User: The target is a RidA family protein from Pyruvatibacter mobilis.

Target sequence: MTEVSRHNPDTLPDSARMGYTQVTTAPAGDLICMSGQVAWRRDGSPVPDSLGEQAQIAIDNVRLGLEAVGAGPANVTAMRVYVVGLTAENSAEAAGPLAGFFGGPAPCVTMIGVSSLAMPELKIEIEVMGVK

Starting binder: GLVTVRLERLSDGRVRLSVDGEEMRSEAAVLDPLRKRLYVVFLIEDLDLADVVRDALRRAGVEANPFAGGSLLVVILDSEWNSVVEVEAPAPR

Here is the predicted structure of the unmutated complex.
Amino acid sequence: MTEVSRHNPDTLPDSARMGYTQVTTAPAGDLICMSGQVAWRRDGSPVPDSLGEQAQIAIDNVRLGLEAVGAGPANVTAMRVYVVGLTAENSAEAAGPLAGFFGGPAPCVTMIGVSSLAMPELKIEIEVMGVK
Amino acid sequence: GLVTVRLERLSDGRVRLSVDGEEMRSEAAVLDPLRKRLYVVFLIEDLDLADVVRDALRRAGVEANPFAGGSLLVVILDSEWNSVVEVEAPAPR
Repeated sequence: MTEVSRHNPDTLPDSARMGYTQVTTAPAGDLICMSGQVAWRRDGSPVPDSLGEQAQIAIDNVRLGLEAVGAGPANVTAMRVYVVGLTAENSAEAAGPLAGFFGGPAPCVTMIGVSSLAMPELKIEIEVMGVK
Repeated sequence: GLVTVRLERLSDGRVRLSVDGEEMRSEAAVLDPLRKRLYVVFLIEDLDLADVVRDALRRAGVEANPFAGGSLLVVILDSEWNSVVEVEAPAPR
């Protein structure tokens, strides 16, 4: 079983208090690369208007992709989150589903505001990398 | 000193978090109906206070996690949670 190790050196800011990890490492294994996930469902259901609902759909799609290769949240070494028009206030709508996905300290996380995503109704895209 | 951390489900369905009676600002509440979970996100800008609240909630069996990107505390509840939790905790520094 590949084990992802978390490192928070005291030479970097205290990310553990903010729920994420500065550095992850893992033994050699199968690299997991996943296309960024958005609030599209396989059944073609419409994209909801709220950022929080979109975040839940996007992270559900991340879980499905990991499951397809026999992995789960514990295999994620890094997550990148892209939010259209990110503010301190609206980041809270994404925080619940994302924190719920890991159920504890997140791995490395980068959250970035962008001007747009591939389609105008999309508000969030989530990209993960991992090791199995 | 001590502070009292209180988490309660209100009659209108909102979840309120308070410390010594002072309500913490709720920034979001997101329902995951598939997993029957409710994520309630509170802004606690004082990180020492946020640590105290997190630990107090965890001692009471409530899942509470900080999230990357600031002073957000995510409280994770069963969607049907309808209770009150009140815990004394050491005051923040």

All structures and binding changes here are computational predictions, not measurements.

In the first trial, what does V30S/R35E/A68F/I76V do to the binder?

Advisor: The predicted effect is neutral, so the starting design remains the reference. Binder F68 adds contacts with target G19 and M111, but the pose shifts, position 35 loses its salt bridge to target D60, and S30 and V76 only graze the target. Gains and losses may cancel.

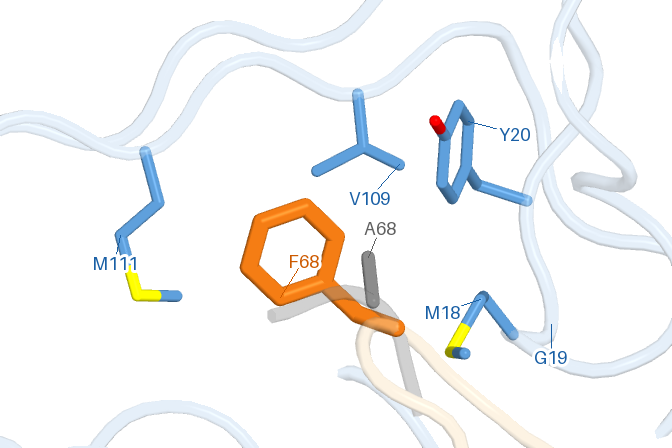
A68F, with the old side chain in gray, the new one in orange, and target M18, G19, Y20, V109 and M111 in blue. Here and below, any dashes link polar atoms that lie close in one sampled model; the discussion ignores those that don't recur across predictions.

User: What about R35Y alone?

Advisor: This variant is expected to be a weaker binder. The binder's loop arginine pairs with D60 on a target helix, whereas tyrosine only brushes target D60 and R63. An uncharged ring cannot replace that salt bridge, which probably explains the cost.

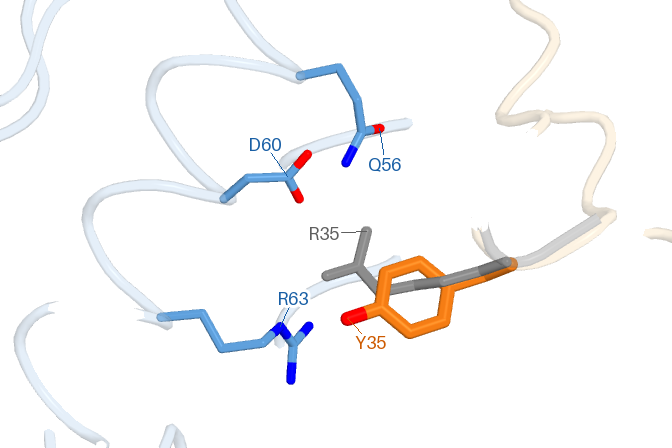
R35Y beside target Q56, D60 and R63.

User: How does V30I fare?

Advisor: Its predicted effect is negative. At this binder strand position, isoleucine keeps valine's contacts with target G52 and P97 and adds E93. No lost contact explains the result, though the extra bulk may fit poorly against the target helix.

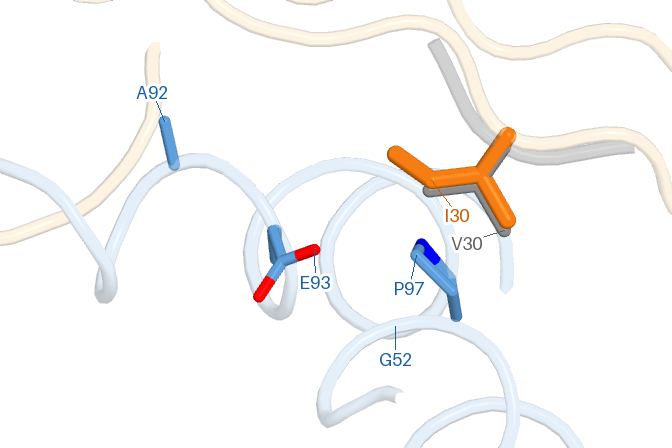
V30I with target G52, A92, E93 and P97.

User: And N65Y/F67Q/A68P/L72S?

Advisor: A weaker binder is expected. Binder Y65 and Q67 gain hydrogen bonds, but position 67 gives up target L98, A99 and M111. Binder P68, lacking a backbone NH, loses the hydrogen bond to target M18, and S72 leaves target A92. The polar gains seem not to repay the lost nonpolar packing, though no single substitution can be blamed.

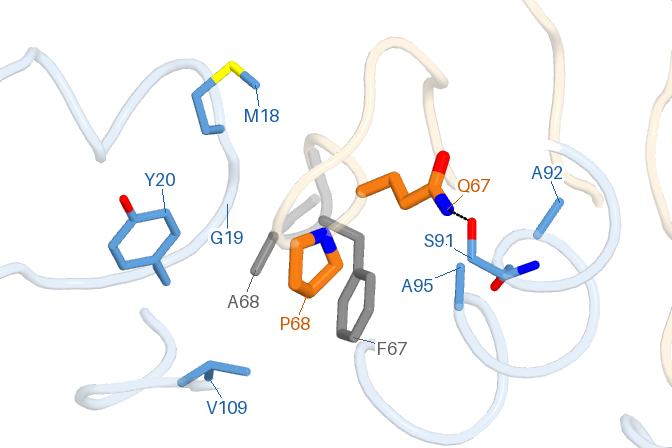
F67Q/A68P near target M18, G19, Y20, S91 and A95.

User: What happens with R35W?

Advisor: The effect is predicted to be negative. No reliable bound arrangement emerges, so the new contacts are unknown, but tryptophan lacks the charge to pair with target D60.

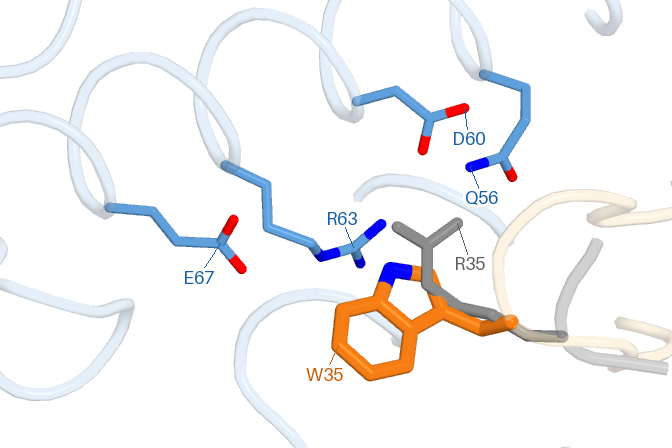
R35W with target Q56, D60, R63 and E67.

User: How about R37Y/D51W/P66F/L72F?

Advisor: This is expected to be a weaker binder. On the binder helix, W51 replaces a salt bridge to target R17 with packing, while binder F66 only skims the target R17–G19 stretch where proline rests. Binder Y37 makes no lasting contact, and F72 still meets target A92. Binder R35 also loses target D60, so two missing salt bridges may contribute.

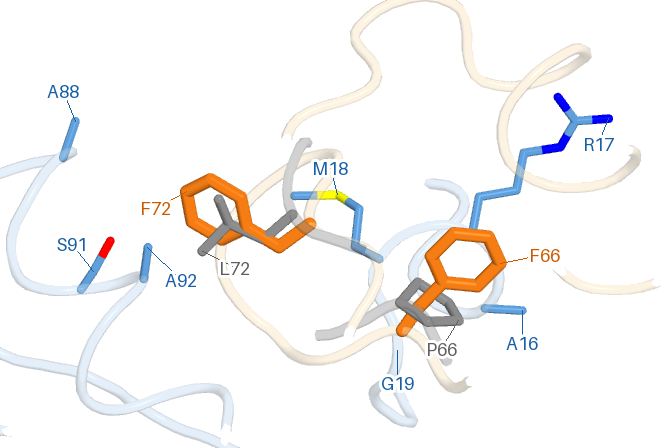
P66F/L72F near target R17, M18, G19 and A92.

User: What does R35Q do?

Advisor: The predicted effect is negative. Neutral glutamine holds no target residue steadily, and the binder shifts, taking its A28 away from target A92 and E93. This suggests that the arginine's salt bridge helps set the pose.

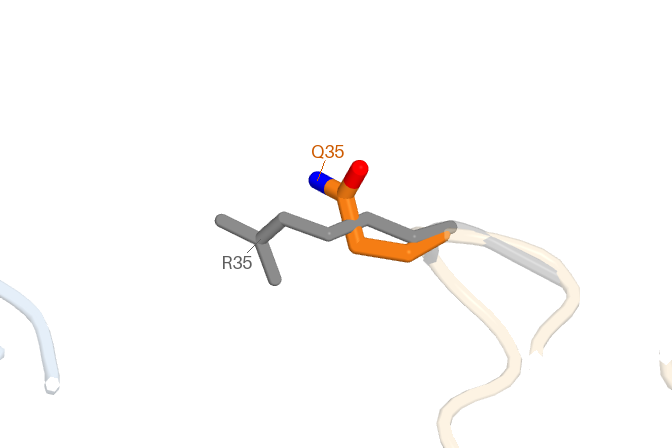
R35Q, with the old binder laid onto the new pose and no target residue near enough to draw.

User: And E22K?

Advisor: Predicted binding is essentially unchanged, and the reference stays. Neither side chain at this binder loop position engages the target, which probably makes the charge reversal tolerable, despite some hydrogen bond changes elsewhere.

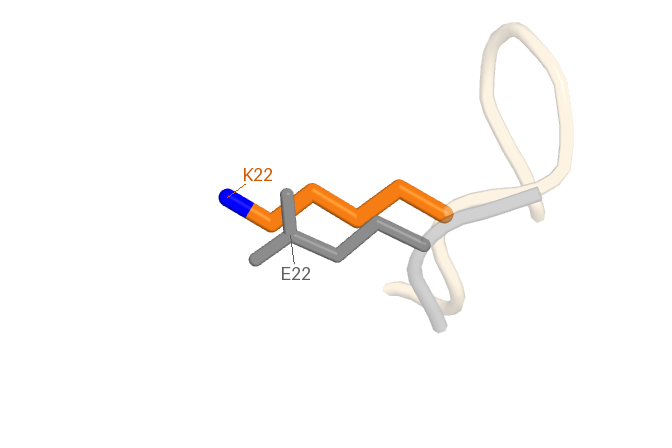
E22K, with no target residue within drawing range.

User: What comes of N65H?

Advisor: The predicted effect is positive, and this becomes the reference. Asparagine on this binder strand only grazes target G103 and G104, while histidine lies against target A99 and G104. The ring plausibly offers a broader packing surface, outweighing the backbone hydrogen bonds to target M18 that binder F67 and A68 lose.

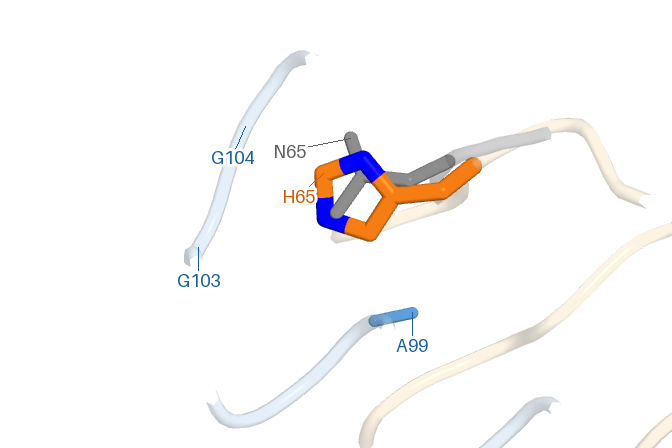
N65H beside target A99, G103 and G104.

User: On that reference, what does P66Y/F67V/G70F/V74N do?

Advisor: It is expected to be a much weaker binder, with no dependable pose. In the reference, binder P66 covers target R17–G19, F67 meets target S91, A95, L98 and M111, and V74 meets target A95 and A99. Disturbing these together, while enlarging binder G70, may dismantle the central packing.

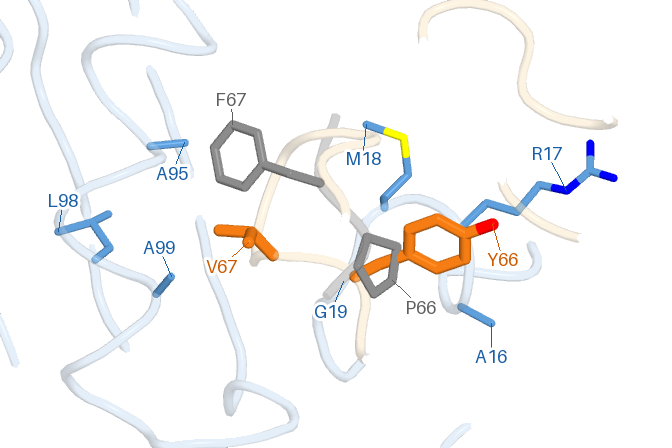
P66Y/F67V near target R17, M18, G19, A95 and L98.

User: And F67E by itself?

Advisor: The predicted effect is strongly negative, and the binder cannot be placed with confidence. Its F67 occupies a largely nonpolar patch around target A95, L98 and M111. Glutamate would remove the ring and bring a charge there, probably at a high cost in shedding water.

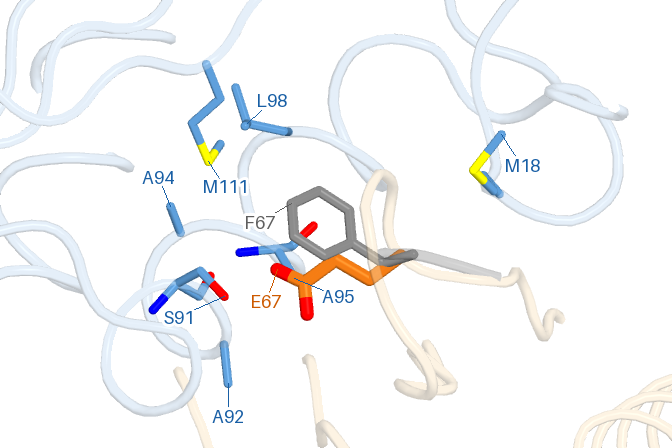
F67E laid onto the earlier design's pose, near target S91, A95, L98 and M111.

User: What about V30S alone?

Advisor: This is expected to be a stronger binder and becomes the reference, retaining N65H. Valine presses on target G52 and P97, whereas serine just brushes P97. The contacts do not explain the gain, but together with V30I it suggests that less bulk suits this spot.

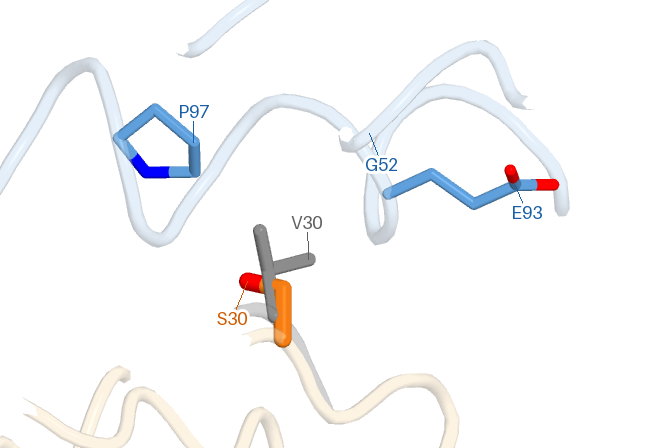
V30S with target G52, E93 and P97.

User: How does R35K compare?

Advisor: Its predicted effect is strongly negative. Lysine keeps the charge yet loses the salt bridge to target D60 and the packing against target R63, and the pose moves. Charge alone appears insufficient, so arginine's reach and broad guanidinium group may matter.

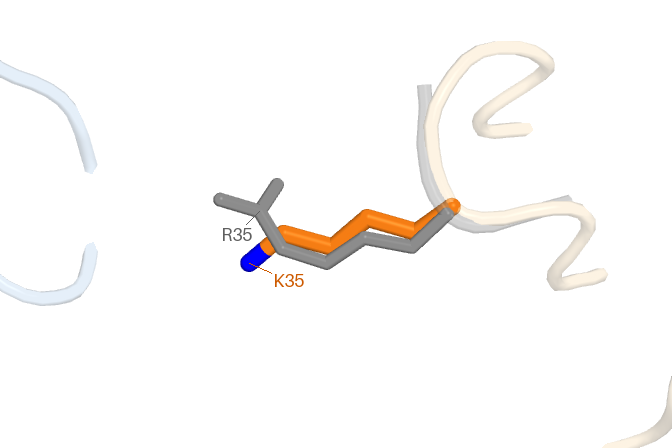
R35K, with the old binder overlaid on the new pose and no target residue close enough to show.

User: What does V41G do?

Advisor: A much weaker binder is expected. Valine on this binder strand sits against A92 and A95 of the target helix, and glycine loses both contacts. It probably leaves a gap and may also loosen the strand.

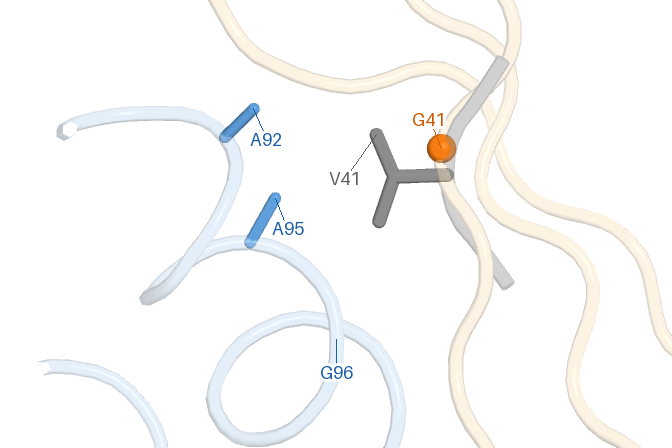
V41G opposite target A92, A95 and G96.

User: And L34E/D51E/A68F/S71P?

Advisor: The predicted effect is positive, and all four substitutions join the reference. Binder A68 hardly reaches target M18, but F68 forms a backbone hydrogen bond with it and nestles among target Y20, M79, L98, A106, V109 and M111. Binder E51 keeps the salt bridge to target R17, P71 grazes target M18, and E34 approaches the like-charged target D60. Filling the hydrophobic pocket is a plausible source of the gain, though this trial does not isolate it.

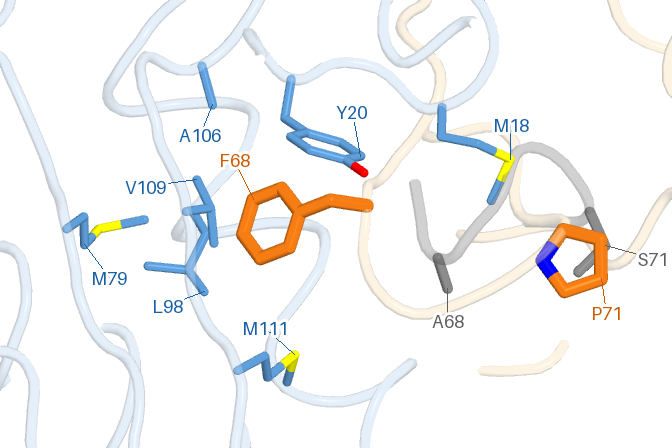
A68F/S71P with target M18, Y20, M79, L98, A106, V109 and M111.

User: What happens with D32E/Y39F/F68D/L72F?

Advisor: Here the predicted effect is negative. Binder D68 keeps target M18 and Y20 but abandons the rest of the pocket, and binder R35 loses its salt bridge. Binder F39 and F72 preserve the earlier packing, while E32 adds a hydrogen bond to target Q56. The emptied pocket and broken charge pair are the likeliest causes.

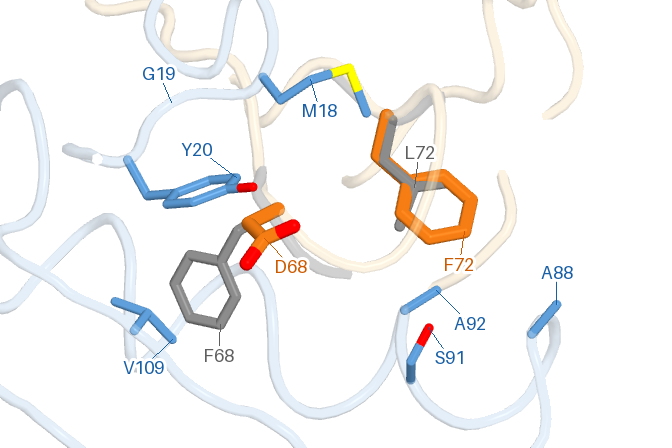
F68D/L72F near target M18, Y20, A92 and V109.

User: How about D32Q/Y39V/L47E/F67I?

Advisor: This variant is expected to be a far weaker binder, and it has no trustworthy pose. In the reference, binder Y39 covers target G96, P97 and G100, L47 meets target R17 and M18, and F67 fills its nonpolar patch. Removing two rings and replacing leucine with a charge may undermine all three sites, but the individual effects cannot be separated.

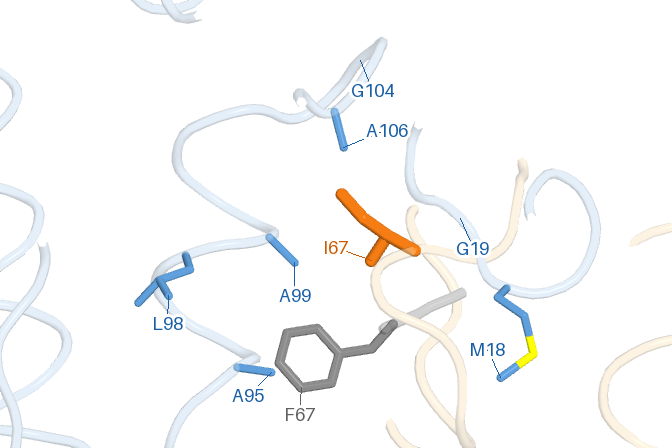
F67I near target M18, A95, L98 and A99.

User: What does A50K do?

Advisor: The effect is predicted to be negative. Alanine on the binder helix has no steady contact, while lysine hydrogen bonds to the backbone of target R17. Binder Y39 loses target G100, and a positive charge near target R17 may be unfavorable, but the contacts give no clear explanation.

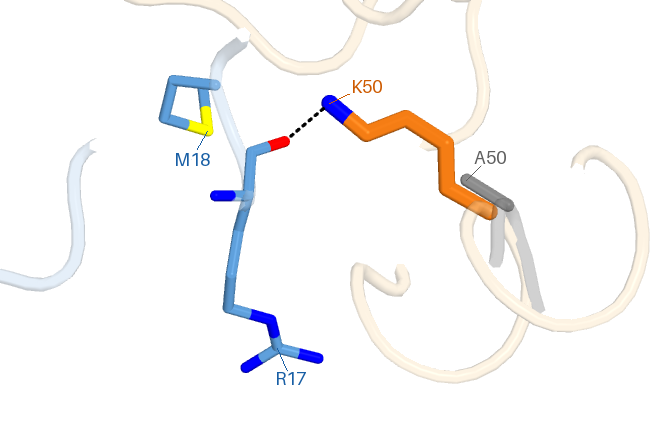
A50K beside target R17 and M18.

User: Which design is best overall?

Advisor: The reference carrying V30S/L34E/D51E/N65H/A68F/S71P. It is expected to be a much stronger binder than the start, and its interface is predicted with confidence.

Final binder: GLVTVRLERLSDGRVRLSVDGEEMRSEAASLDPERKRLYVVFLIEDLDLAEVVRDALRRAGVEAHPFFGGPLLVVILDSEWNSVVEVEAPAPR

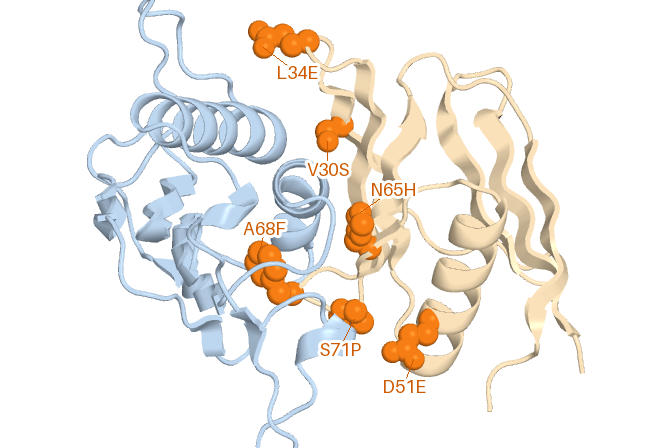
The whole final complex, with the target pale blue, the binder pale orange and side chains that differ from the start as orange spheres.

User: What does this target want from a binder?

Advisor: The predictions favor an aromatic binder loop, with F67 against target A95, L98 and M111, and F68 in the pocket lined by target Y20, M79 and V109, although support for F68 comes only from combined substitutions. Along the target's A92–G100 helix, they favor nonpolar packing from binder V41, accompanied by Y39, L72 and V74. Small serine suits binder position 30, and histidine suits 65.

Around that core, they favor arginine specifically at binder position 35, paired with target D60. Acidic binder residues 48 and 51 pair with target R17, while binder L47 and P66 rest on target R17 and M18.

The predictions argue against replacing binder R35, putting acidic side chains at 67 or probably 68, removing the side chain at 41, enlarging 30 or placing lysine at 50. They also suggest that an extra hydrogen bond is a poor trade for the hydrophobic core.